Interviewer: The target is an AF1514 family protein from Bacteria.

Target: MQNILVSITGTELDFDSARGMAFSLAEKGNKDTSLVAWHDGIKQKHSPCCVRCELGGRPGWEVYGENHQGRLMIIFNDRQYVFIHT

Starting antibody Fv, with VH called HC, VL called LC, and each chain numbered straight through: VH: QVQLVQSGAEVKKPGASVKVSCKASGYTFTSRNMHWVRQAPGQGLEWMGETNPKTGETTYNEKFKGKATMTRDTSTSTAYMELSSLRSEDTAVYYCTIFTNEDDPKDYWGQGTLVTVSS VL: DIVMTQTPLSLSVTPGQPASISCRSSQSVQDIDGENFLEWYLQKPGQSPKLLIYKASERASGVPDRFSGSGSGTGFTLKISRVEAEDVGVYYCFQGFESPLTFGGGTKLEIK

Co-folded model of the target and the binder:
Amino acid sequence: MQNILVSITGTELDFDSARGMAFSLAEKGNKDTSLVAWHDGIKQKHSPCCVRCELGGRPGWEVYGENHQGRLMIIFNDRQYVFIHT
Amino acid sequence: QVQLVQSGAEVKKPGASVKVSCKASGYTFTSRNMHWVRQAPGQGLEWMGETNPKTGETTYNEKFKGKATMTRDTSTSTAYMELSSLRSEDTAVYYCTIFTNEDDPKDYWGQGTLVTVSS
Amino acid sequence: DIVMTQTPLSLSVTPGQPASISCRSSQSVQDIDGENFLEWYLQKPGQSPKLLIYKASERASGVPDRFSGSGSGTGFTLKISRVEAEDVGVYYCFQGFESPLTFGGGTKLEIK
């Protein structure tokens, strides 16, 4: 799974904007891209939880994404938002 | 064999705090997140949050931010949940629990800790 | 937050008769691969909850085959083909798809 790091400064980044940027980036390599997993570090929410796929202290959503067709992990502002796409 | 053993029942006055412990054995403590679930008398189950015992990172249900503080001590394989500024509606049984492998799932629950808040 | 709505709130069942409990989620709990992050738990009187069903339809180890789960997306059903005295307690559905993790309000099963 390839990591893309995005640093955004000068404006306040929200979840919906980050999600849209992640989709645009992922679409370049796969026009049929789908969001597999996400993490919102501000609201402390994520999907899927996959509480049974947690491994060695790694979050379940991250492990899930690696094991369920995750191609790109797009990381905004030091894990403020994370999106895993096909 | 996996066990989660919780600290005993507590009776507290409003405004106090309480720290519930959950001692884990029979598995690698840092391999699974510790979850906390509450159950008010005669009520249903409510997920409070989870702690990654390897890093100490915690994800709270927003409802309990500021009320609950979840920590752990890896040297004793013990998770903790502290409730602050106790009110009568905090009276509940508090469970710790872990989830296992998605291929043959089993969950292990502590026995529950009754916290009673009365004036 | 995904709201889990259970019906009925309670059941009173003659031993040997079937029982059916419904759970509906406010959003889909099905992932891209079609897996449903839906579980069923039984809490017997005075006990901690115990897992019955995971992935909407898979029985946990040691759970009798009279328990079955079905459904997908937003609508799920737990069925007990023949209720026994040991089945008394409160049944909860649970979604593990989106944080915060949420339970249904519970369905109390009693024998009459």

Designer: Structures and binding changes alike are computational predictions, and no measurement confirms them.

Interviewer: The first mutant carries LC p.Phe37Gly. Can that swap be regarded as beneficial for engagement of the target?

Designer: In the parent sequence, LC Phe37 sits in CDR-L1 and packs on target Pro48, Cys50 and Tyr64. No, the swap is predicted to be detrimental, so the parent sequence stays. The model settles on no dependable pose, so new contacts can't be read. Glycine has no side chain to replace the ring, which probably matters here.

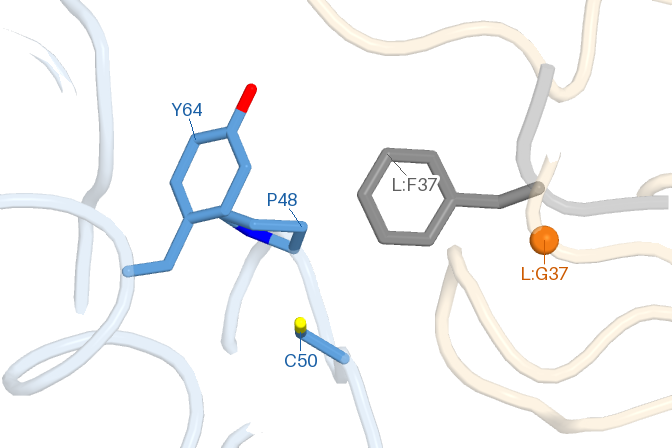
LC p.Phe37Gly, old side chain gray and new one orange, with target Pro48, Cys50 and Tyr64 in blue. Each close-up shows one of several predicted models, with close polar atoms joined by dashes; the text follows the consensus of the predictions, so the two can differ.

Interviewer: Next, a double mutant: HC p.Asn52Ser and LC p.Phe97Arg. Does it impair binding to the target?

Designer: HC Asn52, in CDR-H2, hydrogen-bonds the backbone of target Gly57 and packs on it. LC Phe97, in CDR-L3, packs on target Pro48, while its backbone bonds to Ser47 and Cys49. Yes, binding is predicted to be impaired, and the parent sequence is kept. Again there is no trustworthy pose. Arginine puts a charge where an aromatic ring met proline, a plausible problem, but the pair doesn't separate the two swaps.

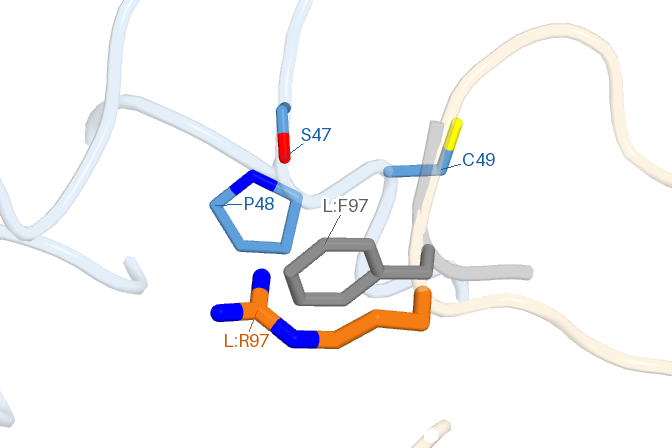
LC p.Phe97Arg beside target Ser47, Pro48 and Cys49.

Interviewer: Now HC p.Ser31Asp, alone. How does it change affinity for the target?

Designer: HC Ser31, in CDR-H1, only grazes target Glu54, Leu55 and Gly56. The swap probably raises affinity, by a plain margin, and this mutant becomes the parent sequence. Asp31 packs on target Leu55, and its backbone pairs with that of Gly56. The somewhat larger side chain may help it reach Leu55. Charge is an unlikely reason, since acidic Glu54 is close by.

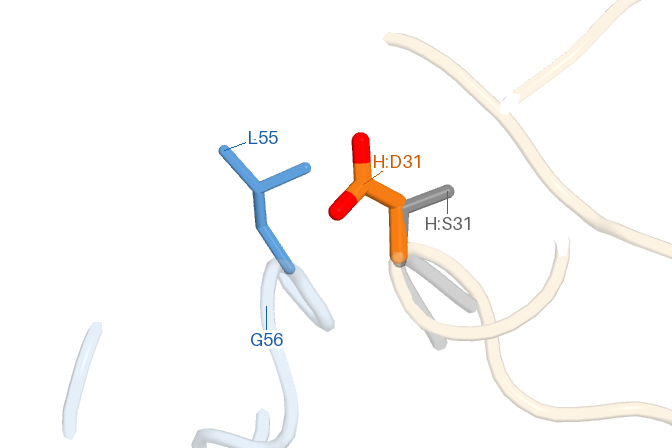
HC p.Ser31Asp beside target Leu55 and Gly56.

Interviewer: A triple mutant on that background: HC p.Asn33Tyr, HC p.Asn101Ser and LC p.Asp33Phe. Beneficial for engagement?

Designer: HC Asn33, in CDR-H1, packs on target Glu54. HC Asn101, in CDR-H3, makes only slight contact with Arg52. LC Asp33, in CDR-L1, hydrogen-bonds Gln69. Yes, the set is predicted to be beneficial, by a large margin, and all three swaps carry forward. HC Tyr33 now reaches target Glu54, Arg58 and Pro59, and LC Phe33 packs on Val36, Tyr64, His68 and Gln69. HC Ser101 changes little. Two aromatic rings adding contact is the likely reason, though the trio can't rank them.

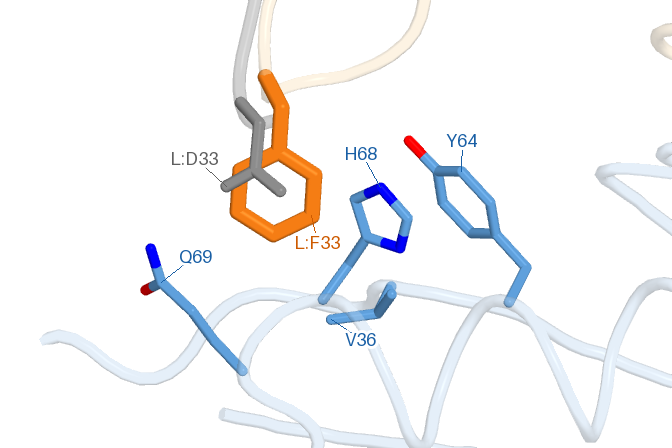
LC p.Asp33Phe beside target Val36, Tyr64, His68 and Gln69.

Interviewer: So take LC position 33 back by itself: LC p.Phe33Asp. Does this impair binding?

Designer: LC Phe33 covers target Val36, Tyr64, His68 and Gln69. Yes, binding is predicted to be impaired, plainly, so phenylalanine stays in the parent sequence. Asp33 keeps only a hydrogen bond to Gln69. This isolates one part of the previous gain: the ring's broad packing seems worth more than that polar contact.

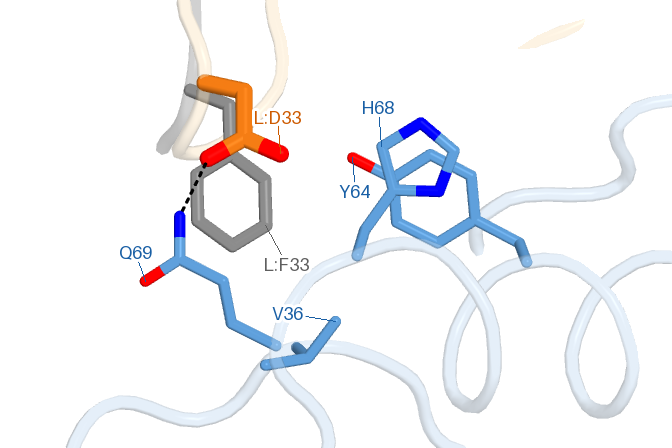
LC p.Phe33Asp beside target Val36, Tyr64, His68 and Gln69.

Interviewer: The same swap with company: HC p.Lys54Ser, LC p.Ile32Leu and LC p.Phe33Asp. How does affinity change?

Designer: HC Lys54, in CDR-H2, hydrogen-bonds the backbone of target Gly56 and packs on Gly57. LC Ile32 lightly touches Ser34, Leu35 and Val36, and LC Phe33 packs as before. The triple mutant probably lowers affinity, by a large margin, and is dropped. HC Ser54 keeps the Gly57 packing but not the hydrogen bond, LC Leu32 packs on Val36, and LC Asp33 scarcely meets His68 and Gln69. Losing the LC ring likely accounts for part of this; what the other two swaps add is unresolved.

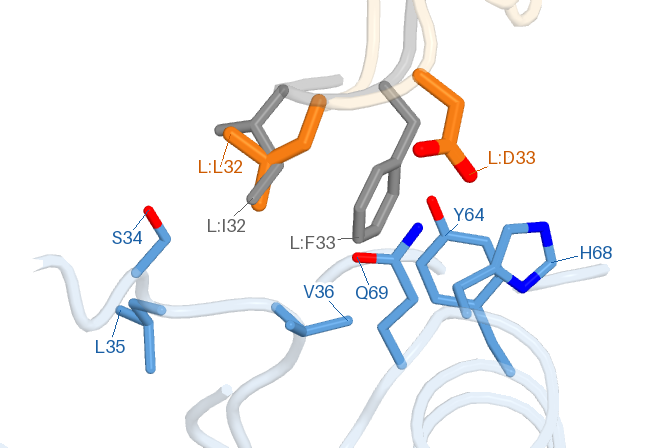
LC p.Ile32Leu and LC p.Phe33Asp beside target Ser34, Leu35, Val36, Tyr64, His68 and Gln69.

Interviewer: HC p.His35Asp, a single swap. Can it be regarded as beneficial?

Designer: HC His35, in CDR-H1, hydrogen-bonds target Glu54. No, it is predicted to be strongly detrimental, and the parent sequence holds. Asp35 sits near Glu54 with the same negative charge, so repulsion is the likely cause. New backbone pairing between HC CDR-H3 and target Arg52 doesn't rescue the mutant.

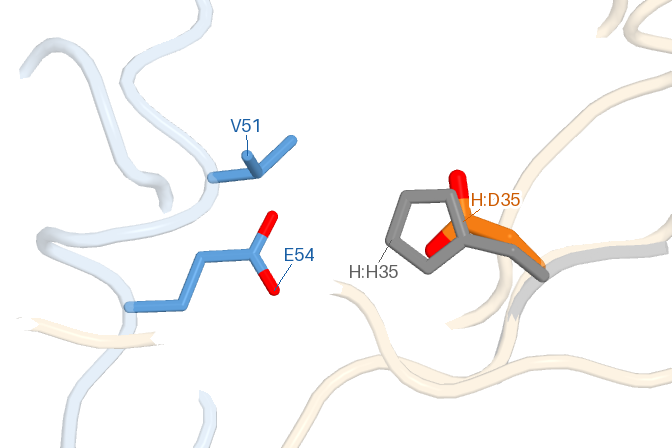
HC p.His35Asp beside target Val51 and Glu54.

Interviewer: HC p.Thr100Met with LC p.Tyr54Lys. Does this double mutant impair binding?

Designer: HC Thr100, in CDR-H3, uses its backbone to hydrogen-bond target Arg52. LC Tyr54, a framework residue, just brushes Arg52. Yes, binding is predicted to be badly impaired, and neither swap is kept. Met100 packs on Arg52, but LC Lys54 has no lasting contact, and the salt bridge from HC Asp107 to Arg52 disappears. Bringing a positive lysine near a positive arginine may contribute, though the pair leaves that open.

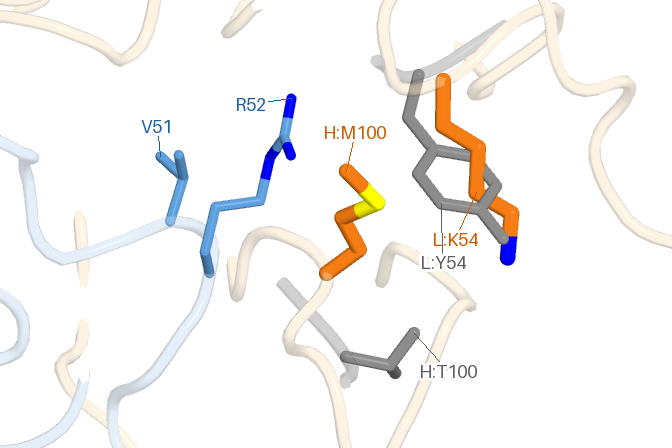
HC p.Thr100Met and LC p.Tyr54Lys, the old binder laid onto the new pose, beside target Val51 and Arg52.

Interviewer: Three light-chain swaps: LC p.Phe37Thr, LC p.Phe97Tyr and LC p.Ser99Thr. What happens to affinity?

Designer: LC Phe37 packs on target Pro48, Cys50 and Tyr64. LC Phe97 packs on Pro48 and bonds through its backbone to Ser47 and Cys49. LC Ser99, in CDR-L3, hydrogen-bonds the backbone of His46. The mutant probably lowers affinity, by a large margin, so the parent sequence stays. Thr37 loses steady contact, Tyr97 keeps its backbone bonds but not the Pro48 packing, and Thr99 gains packing on His46 and Cys49. The missing ring at 37 is a likely contributor, as the glycine mutant also fared poorly.

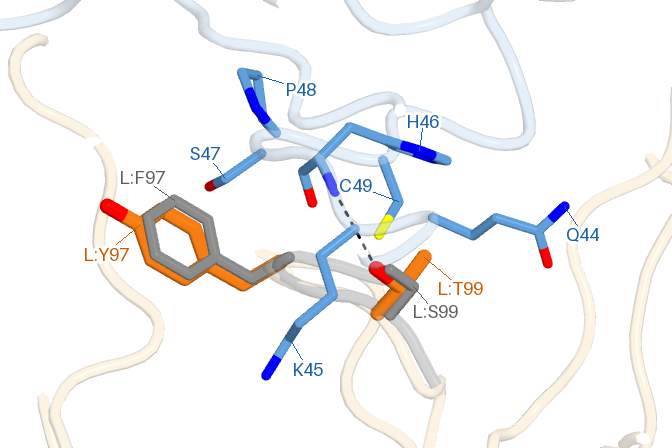
LC p.Phe97Tyr and LC p.Ser99Thr beside target Gln44, Lys45, His46, Ser47, Pro48 and Cys49.

Interviewer: HC p.Tyr33His with LC p.Gly96Val. Beneficial?

Designer: HC Tyr33 packs on target Glu54, Arg58 and Pro59. LC Gly96, in CDR-L3, pairs backbone to backbone with Cys49 and Cys50. No, the pair is predicted to be detrimental, and the parent sequence is unchanged. His33 still packs on Glu54 and hydrogen-bonds the backbone of Arg58, but leaves Pro59. Val96 keeps the Cys49 pairing and packs on Val51. Histidine's smaller ring may cover less, but the swaps aren't separated.

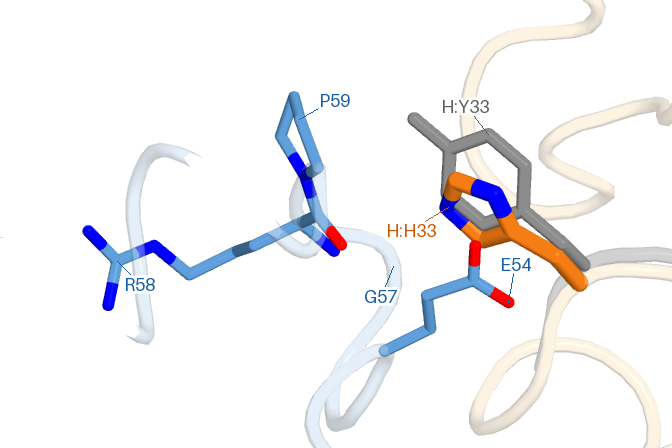
HC p.Tyr33His beside target Glu54, Gly57, Arg58 and Pro59.

Interviewer: HC p.Phe99Tyr, LC p.Asp31Trp and LC p.Phe33Ala together. Is binding impaired?

Designer: HC Phe99, in CDR-H3, packs on target Val51 and Arg52. LC Asp31, in CDR-L1, hydrogen-bonds Tyr64, and LC Phe33 has its broad packing. Yes, binding is predicted to be impaired, by a large margin, and all three are discarded. HC Tyr99 keeps both contacts and LC Trp31 packs on Val36 and Tyr64, but LC Ala33 touches nothing steadily. The small alanine probably costs the most, in line with the earlier aspartate result.

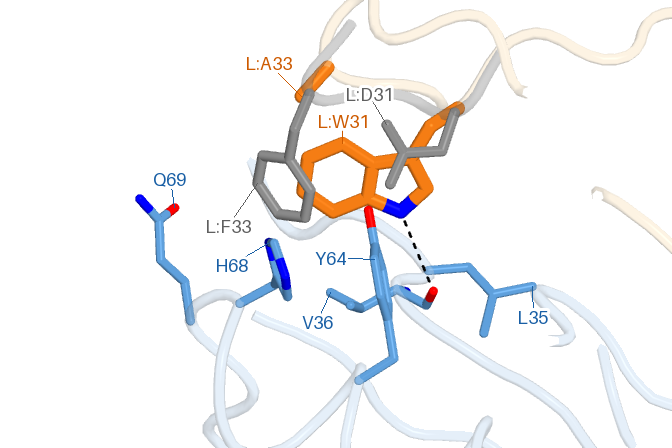
LC p.Asp31Trp and LC p.Phe33Ala beside target Leu35, Val36, Tyr64, His68 and Gln69.

Interviewer: HC p.Phe99Tyr again, now with HC p.Thr100Leu. How does affinity change?

Designer: HC Phe99 packs on target Val51 and Arg52, and HC Thr100 bonds to Arg52 through its backbone. The pair probably raises affinity, by a plain margin, and both swaps enter the parent sequence. Tyr99 and Leu100 keep those same contacts. Nearby, HC Asp31 shifts its backbone pairing from Gly56 to Leu55 and sits closer to Glu54. The contacts don't clearly explain the gain, nor which swap brings it.

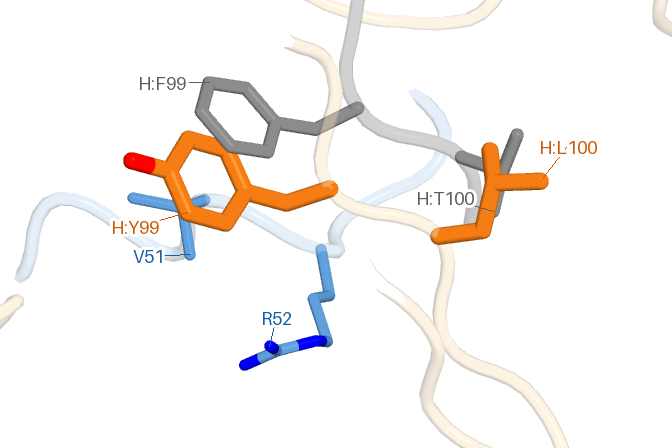
HC p.Phe99Tyr and HC p.Thr100Leu beside target Val51 and Arg52.

Interviewer: HC p.Thr59Gly, HC p.Asp107Ile and LC p.Ser99Glu. Can this set be called beneficial?

Designer: HC Thr59, in CDR-H2, packs on target His46. HC Asp107, in CDR-H3, forms a salt bridge with Arg52. LC Ser99 hydrogen-bonds the backbone of His46 and packs there. No, it is predicted to be strongly detrimental, and the parent sequence remains. Gly59 and Ile107 have no steady contact, and Glu99 moves to Cys49. Isoleucine can't form a salt bridge, a likely part of the loss, but three contacts vanish at once.

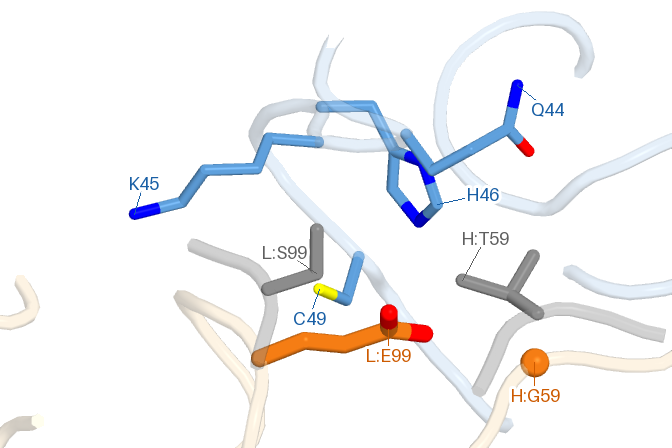
HC p.Thr59Gly and LC p.Ser99Glu beside target Gln44, Lys45, His46 and Cys49.

Interviewer: HC p.Tyr99Asp, alone. Does it impair binding?

Designer: HC Tyr99 packs on target Val51 and Arg52. Yes, binding is predicted to be severely impaired, so tyrosine stays. Asp99 retains only Val51. Although an acid might be expected to suit Arg52, losing the large aromatic surface seems to outweigh any help from charge.

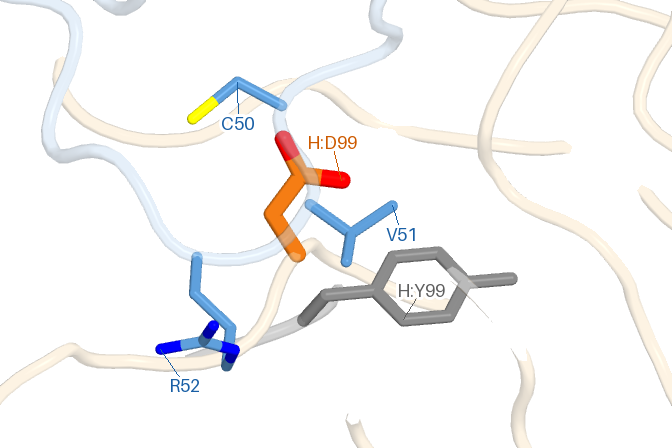
HC p.Tyr99Asp beside target Cys50, Val51 and Arg52.

Interviewer: HC p.Tyr33Phe with HC p.Ser101Asp. What does it do to affinity?

Designer: HC Tyr33 now packs on target Leu55 and hydrogen-bonds the backbone of Gly60. HC Ser101 barely meets Arg52. The pair probably lowers affinity, plainly, and isn't adopted. Phe33 packs on Glu54, Gly57, Arg58 and Pro59, and Asp101 gains nothing notable. Phenylalanine lacks the hydroxyl needed for the Gly60 bond, a possible reason, though Asp101 isn't ruled out.

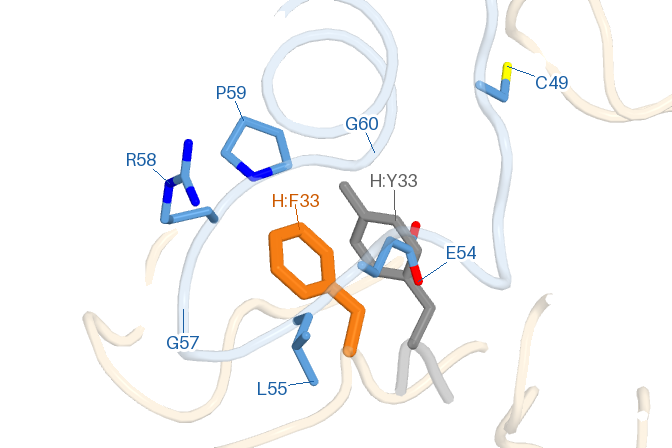
HC p.Tyr33Phe beside target Cys49, Glu54, Leu55, Gly57, Arg58, Pro59 and Gly60.

Interviewer: Which sequence comes out on top?

Designer: The one with HC p.Ser31Asp, p.Asn33Tyr, p.Phe99Tyr, p.Thr100Leu and p.Asn101Ser, plus LC p.Asp33Phe. It is predicted to bind far better than the start.

Best predicted design: VH: QVQLVQSGAEVKKPGASVKVSCKASGYTFTDRYMHWVRQAPGQGLEWMGETNPKTGETTYNEKFKGKATMTRDTSTSTAYMELSSLRSEDTAVYYCTIYLSEDDPKDYWGQGTLVTVSS VL: DIVMTQTPLSLSVTPGQPASISCRSSQSVQDIFGENFLEWYLQKPGQSPKLLIYKASERASGVPDRFSGSGSGTGFTLKISRVEAEDVGVYYCFQGFESPLTFGGGTKLEIK

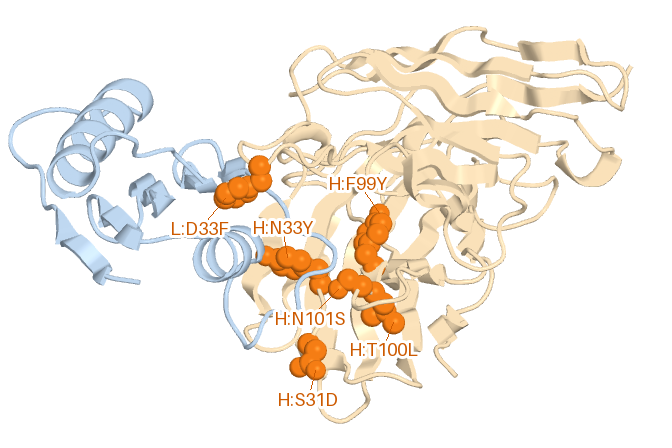
The whole final complex, target pale blue and binder pale orange, with the side chains that differ from the start as orange spheres.

Interviewer: So what does this target want from a binder?

Designer: The predictions favor aromatic rings at three places. LC 33 wants phenylalanine over target Val36, His68 and Gln69; aspartate there is worse even alone. LC 37 wants phenylalanine against Pro48 and Tyr64. HC 99 wants an aromatic on Val51 and Arg52, not aspartate.

HC 33 seems to favor tyrosine, and LC 97 and 99 seem best left as phenylalanine and serine, but those alternatives were only tried in combinations.

Charge depends on place. Target Arg52 suits acids such as HC Asp107 and LC Glu39, and a lysine nearby is a suspect choice. Near target Glu54, keep HC His35 and avoid aspartate there. That isn't a blanket ban on acids, since HC Asp31 is favored close by. At HC 100, leucine sits in a favored pair and methionine in a disfavored one, so its own preference stays open.